# Minibinder mutations against a DUF3757 domain-containing protein

The target is a DUF3757 domain-containing protein from the Telluria group, or possibly one domain of it.

Target sequence: MKHAAAMLCAALATGGARAQKEEIVCPPAILASTTVTTAEGWEPVGGAAEYKLEHAQLFSGHPSDSVQVTPDESSKGKSLITQWRIKHEQAPEFWIGCAYRDTTVVLARKLDTHVSRCVARYDQSDGPPPGHLQSLTCS

Starting binder sequence: MSDRRREYLARFRHGGEVHEVILVMRDGYLEPQVTDDYELYYDRISRRFYARRGDIRSLLQRFVRLR

Computed backbone of the complex, before any changes:
Amino acid sequence: MKHAAAMLCAALATGGARAQKEEIVCPPAILASTTVTTAEGWEPVGGAAEYKLEHAQLFSGHPSDSVQVTPDESSKGKSLITQWRIKHEQAPEFWIGCAYRDTTVVLARKLDTHVSRCVARYDQSDGPPPGHLQSLTCS
Amino acid sequence: MSDRRREYLARFRHGGEVHEVILVMRDGYLEPQVTDDYELYYDRISRRFYARRGDIRSLLQRFVRLR
């Protein structure tokens, strides 16, 4: 009786393949610097600047190719929602990225191969689109 | 009187290749155009120009004004 229940629990434990959601926490700001390599006769002057988080991006393939999945957008009241459906036949891998205002720098990481959807939610209460990124989840 | 038309050369990467495209602005607005099955558009969320095809898009970069 107890041993049969234990085996049933073990079978339920292998059900750890249930749908999982991963919260992607973008740094709210980054400190970055610019390197100037072509300025003959000029001395580059400037230091690190702080850049604020702006929006999420989903990349089709490695981010260095600059190919993105176009999000579906919807609004309700002060909320903006962008979502991506991942077509695994489209690329061998997908990457999620955090993009920052006034720079092209993106912080990106590779998604697990079973991930099929990402959703970003923004609060547009104050200021220009897209507002403030509230959450970014992939599942 | 102020019917200004401006042309920009831009580049995007796709499939390991660099593509060049001419982006046309009239009176500050992007003229609708399709180039080699790509649509050029401005995304208000990212505040960037893209070339899109189907459900993917590629960032336009390295703008040079031609006219």

All structures and binding effects described here are computed, and none is measured.

(1) The first variant has phenylalanine in place of the binder's Arg48, asparagine in place of Asp55 and tyrosine in place of Leu59, and the modelled interface deteriorates relative to the starting design. Asp55, in a binder loop, originally forms a salt bridge with target Lys87 and hydrogen bonds with target Gln90 and the Thr70 backbone, while the other two residues only graze the target. The variant cannot be placed on the target with confidence. Losing the charge opposite Lys87 is a plausible cause, although the three mutations are not separated.

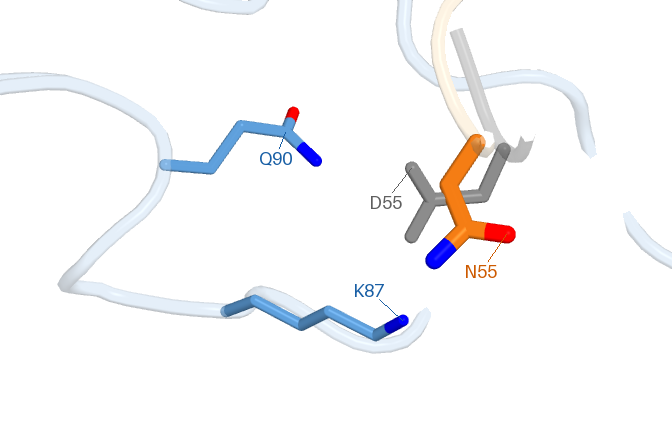
Asparagine in place of Asp55, overlaid on the earlier pose near target Lys87 and Gln90, with the old side chain gray, the new one orange and target residues blue. In every panel, a dashed line is a polar contact in that particular model; only those that persist from model to model count as bonds in the text.

(2) With glutamate in place of Arg47 and isoleucine in place of Arg57, the modelled interface deteriorates. In the starting design, still the current lead, Arg57 of strand 5 pairs its backbone with that of target Gln68, makes a further hydrogen bond to that residue and lies against both it and Thr70. No reliable binding mode emerges for the variant. Glutamate should relieve the repulsion between binder Arg47 and target Arg101, but the loss of the long, polar side chain at position 57 may outweigh any benefit.

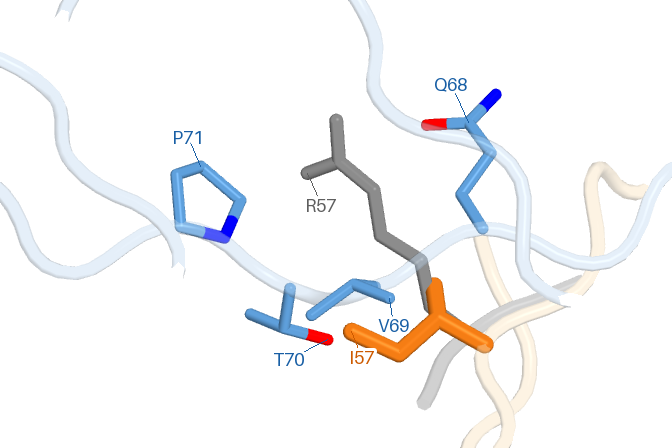
Isoleucine in place of Arg57, overlaid on the earlier pose beside target Gln68, Thr70 and Pro71.

(3) Glutamate in place of Arg47, glutamine in place of Asp55 and aspartate in place of Ser58 together make the modelled interface deteriorate. Ser58 has only glancing contact with target Ser66 and Val67 beforehand, and the variant's position is too uncertain to assign new contacts. As in variant 1, the charge that pairs with target Lys87 is removed, though either of the other mutations could contribute.

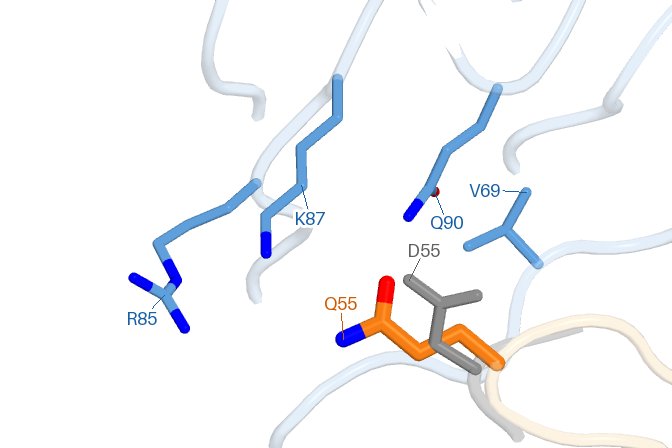
Glutamine in place of Asp55, with target Val69, Arg85, Lys87 and Gln90.

(4) Valine in place of Arg52 is tested alone, and the modelled interface deteriorates. This strand 4 arginine only brushes target Thr70, yet without it the binder has no dependable placement. So light a contact does not explain the result.

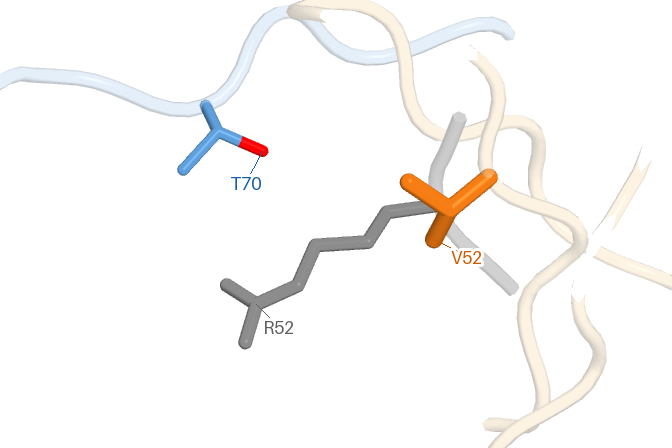
Valine in place of Arg52, beside target Thr70.

(5) This variant has valine in place of Ile56 and serine in place of Arg57, and its modelled interface deteriorates. In the current lead, Ile56 rests against target Val67 and Gln90, next to the hydrogen bonds between Arg57 and target Gln68. The variant yields no trustworthy complex. Both mutations shorten strand 5 side chains, which suggests that backbone pairing needs support from the packing around it.

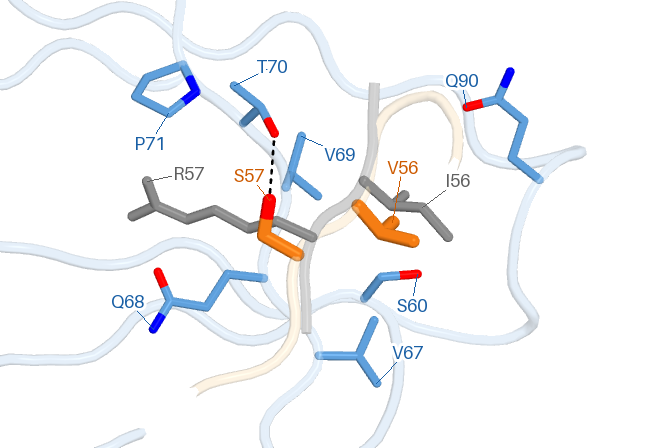
Valine in place of Ile56 and serine in place of Arg57, with target Val67, Gln68, Thr70 and Gln90.

(6) With alanine in place of Tyr50, the modelled interface deteriorates. The tyrosine extends from strand 4 to lie against target Gln68, the residue that binder Arg57 also engages. Once it is cut back to a methyl group, the binder's placement becomes uncertain. The ring probably supplies useful packing around Gln68, and may also support the binder's own sheet.

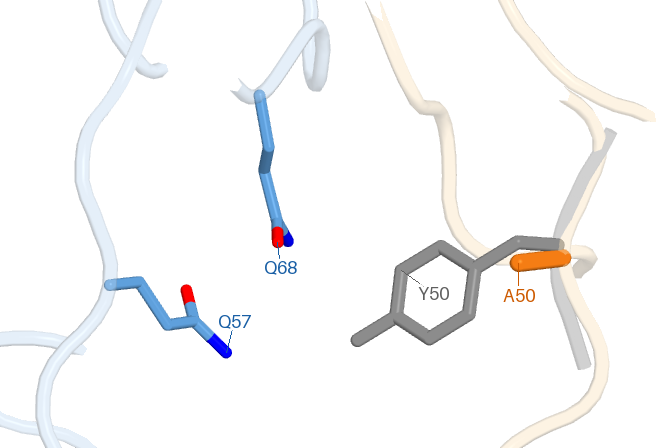
Alanine in place of Tyr50, overlaid on the earlier pose near target Gln57 and Gln68.

(7) Arginine in place of Ile45 causes the modelled interface to deteriorate. The loop isoleucine nestles against target Glu73, Leu80 and Pro130, whereas the variant has no well-defined bound arrangement. Arginine could in principle pair with Glu73, but the nonpolar leucine and proline appear better served by a compact hydrophobic side chain.

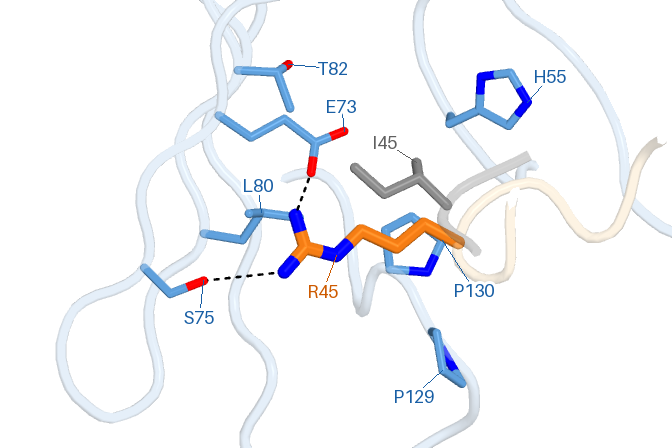
Arginine in place of Ile45, among target His55, Glu73, Leu80 and Pro130.

(8) When the binder carries tryptophan in place of Asp55, the modelled interface deteriorates. The bulky, neutral ring cannot reproduce aspartate's salt bridge with target Lys87 and may disturb the hydrogen bonds to target Thr70 and Gln90. The prediction does not settle on a bound position. This single mutation shows that position 55 is sensitive, without distinguishing lost charge from added bulk.

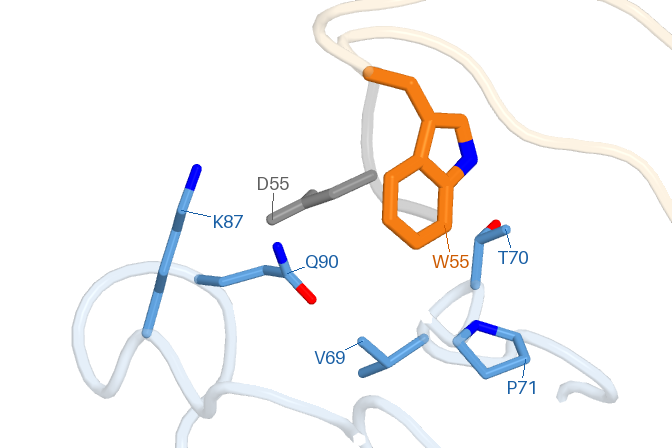
Tryptophan in place of Asp55, overlaid on the earlier pose near target Thr70, Lys87 and Gln90.

(9) Aspartate in place of Ser46 improves the modelled interface, and this variant becomes the current lead. Both the old and the new loop residue sit against target His55. The gains appear elsewhere, as binder Arg48 forms a salt bridge with target Glu54 and binder Arg57 reaches target Pro71. The aspartate may therefore act indirectly, by adjusting how the loop and nearby strands meet the target.

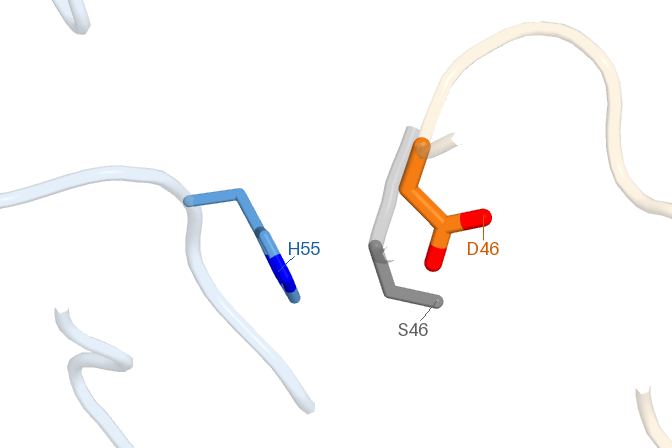
Aspartate in place of Ser46, beside target His55.

(10) With phenylalanine in place of His14 and asparagine in place of Pro32, the modelled interface improves, and both mutations are carried forward. Position 14, on strand 1, touches target Val67 before and after, while loop position 32 makes no lasting target contact in either form. Phenylalanine is plausibly the better partner for a nonpolar valine, but an effect of Asn32 on the fold cannot be excluded. The gain comes even though binder Asp46 now lies near the similarly charged target Glu73.

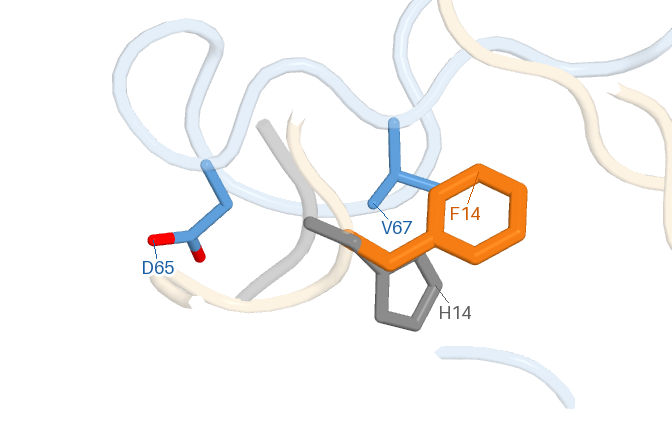
Phenylalanine in place of His14, with target Asp65 and Val67.

(11) Serine in place of Asp46 restores the original residue, and the modelled interface deteriorates. Contact with target His55 persists, the repulsion from target Glu73 is removed, and binder Asp55 regains a hydrogen bond to target Gln90. However, binder Ile45 loses contact with target Tyr122, and Asp55 and Ile56 each give up a backbone hydrogen bond to target Thr70. These more distant losses seem to outweigh the local relief.

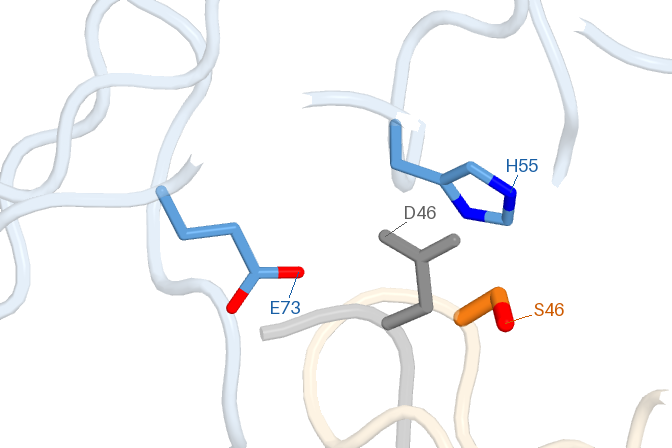
Serine in place of Asp46, with target His55 and Glu73.

(12) Pairing serine in place of Asp46 with tyrosine in place of Phe63 also makes the modelled interface deteriorate. Neither ring at loop position 63 has a stable target contact, and Ser46 stays against target His55. Binder Asp55 again gains the hydrogen bond to target Gln90 and loses one to Thr70. Binder Ile45 parts from target Tyr122, and the salt bridge from binder Arg48 to target Glu54 disappears. The resemblance to variant 11 points to the serine as a sufficient cause.

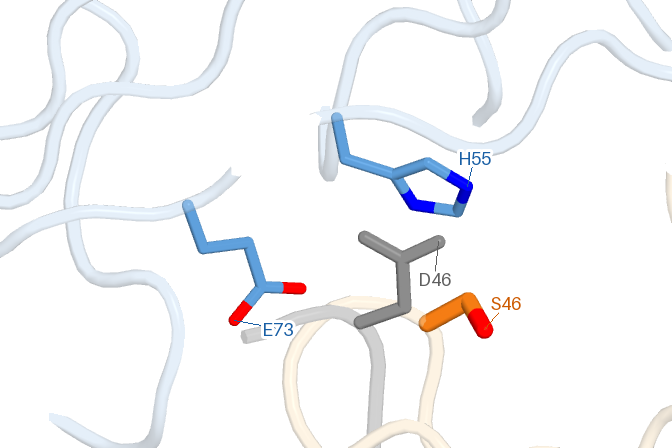
Serine in place of Asp46, shown near target His55 and Glu73.

(13) Aspartate in place of Ser2, tyrosine in place of Ile56 and isoleucine in place of Ser58 are combined, and the modelled interface deteriorates. Position 2 has no persistent target contact. Tyr56 keeps the packing against target Val67 and Gln90, extends it to Ser60 and Val69, and hydrogen-bonds to Gln90, but lacks the earlier backbone hydrogen bond to target Thr70. Ile58 has no hydroxyl to maintain serine's bond to the backbone of target Ser66. The wider packing apparently does not repay the hydrogen bonds lost along strand 5.

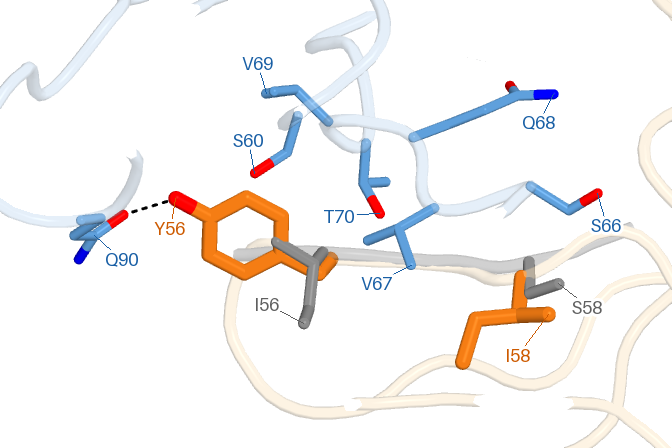
Tyrosine in place of Ile56 and isoleucine in place of Ser58, with target Ser60, Ser66, Val67, Val69, Thr70 and Gln90.

(14) With lysine in place of Arg47 and tyrosine in place of Arg57, the modelled interface deteriorates sharply. In the current lead, Arg47 leans on target Pro129, while Arg57 hydrogen-bonds to target Gln68 and lies along Gln68, Thr70 and Pro71. No credible complex is predicted for the variant. Lysine preserves the charge at position 47, so the rigid, neutral ring at position 57 is the likelier cause, though it is not tested alone.

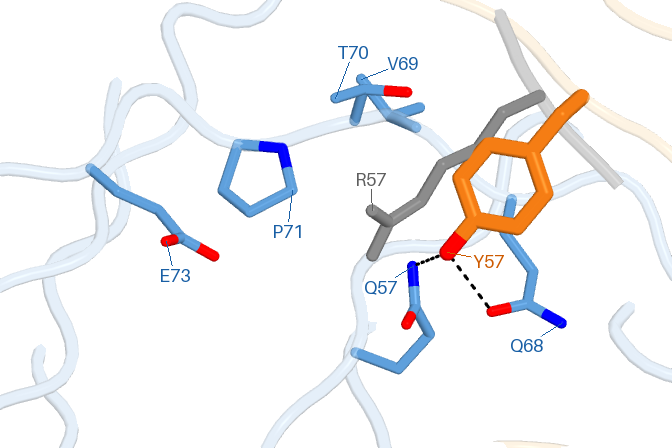
Tyrosine in place of Arg57, with target Gln68, Thr70 and Pro71.

(15) Glutamate in place of Arg4, leucine in place of Ile56 and proline in place of Leu59 together improve the modelled interface, and all three enter the current lead. Leu56 lies against target Val67 and Val69, whereas isoleucine touched Val67 and Gln90 and made a backbone hydrogen bond to Thr70. Pro59 newly skims target Ser66 and Gln68, and position 4 remains without a stable contact. Binder Tyr50 and Asp55 gain hydrogen bonds to target Gln68 and Gln90, respectively. Binder Asp46 is no longer close to target Glu73, although Ile45 loses target Tyr122 and Arg48 loses its salt bridge to target Glu54. Leucine may fit the two valines better, but the credit cannot be divided among the mutations.

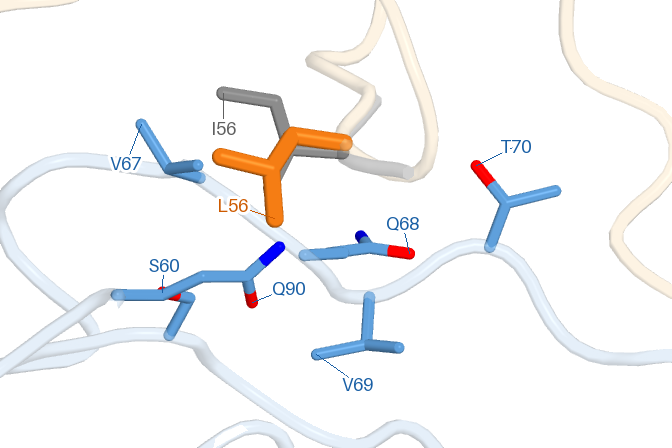
Leucine in place of Ile56, with target Val67, Val69, Thr70 and Gln90.

(16) Serine in place of Asp46 is tested in this new background, where the modelled interface improves and the mutation is kept. Serine still touches target His55 but lacks the hydrogen bond that aspartate made to it, and binder Arg57 loses contact with target Pro71. These losses do not account for the gain. The contrast with variant 11 indicates that the preference at position 46 depends on the rest of the binder.

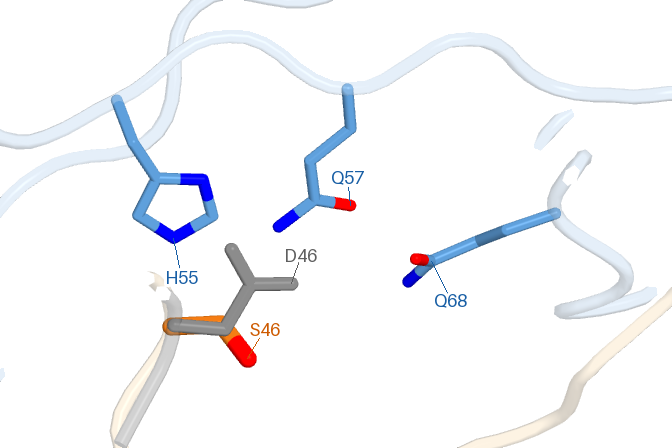
Serine in place of Asp46, with target His55, Gln57 and Gln68.

(17) Threonine in place of Leu56, tyrosine in place of Arg57 and histidine in place of Gln61 make the modelled interface deteriorate severely. In the current lead, Leu56 covers target Val67, Val69 and Gln90, Arg57 engages target Gln68 and Thr70, and Gln61 has no regular partner on the target. The variant cannot be positioned reliably. A smaller, more polar residue probably suits the valines poorly, and tyrosine at position 57 is shared with variant 14, the other large decline.

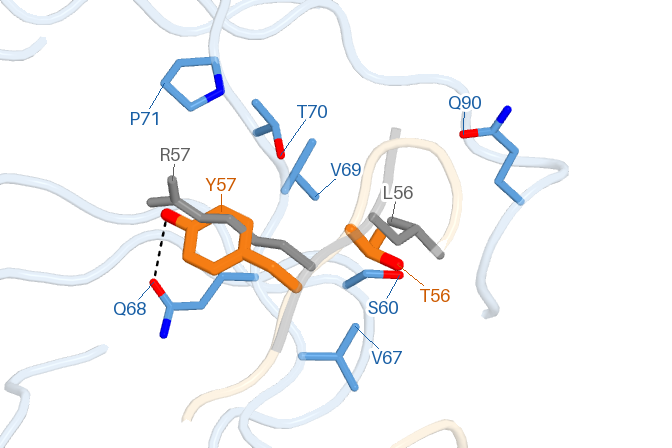
Threonine in place of Leu56 and tyrosine in place of Arg57, with target Val67, Gln68, Val69, Thr70 and Gln90.

The best design overall is variant 16, whose modelled interface is confidently predicted and greatly improved over the start. It carries Glu4, Phe14, Asn32, Leu56 and Pro59, with position 46 returned to serine.

Final binder sequence: MSDERREYLARFRFGGEVHEVILVMRDGYLENQVTDDYELYYDRISRRFYARRGDLRSPLQRFVRLR

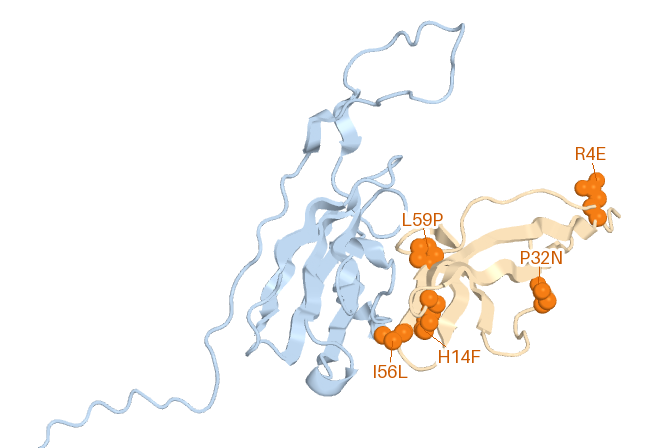
The final complex, with the target pale blue, the binder pale orange and side chains that differ from the start as orange spheres.

The predictions favor a binder whose strand 5 and preceding loop pair, backbone to backbone, with target Gln68 and Thr70. Along this stretch they prefer aspartate at position 55 for target Lys87 and Gln90, an aliphatic residue such as leucine at 56 for target Val67 and Val69, arginine at 57 for target Gln68 and Thr70, and serine at 58 for the backbone of target Ser66. The preferences at 56 to 58, like that for phenylalanine at 14, rest on combined mutations and are less certain.

Around this core, the predictions favor a hydrophobic residue at binder position 45 against target Leu80 and Pro130, tyrosine at 50 against target Gln68, and arginine at 52, which in the final design rests on target Thr70. Binder Arg47 ends in a salt bridge with target Glu54, despite lying near target Arg101. Position 46, beside target His55, takes serine or aspartate depending on the surrounding sequence.

The changes to avoid, on this computed evidence, are arginine at binder position 45, a much smaller residue at 50 or 52, a neutral or bulky residue at 55, and replacement of Arg57, particularly by tyrosine.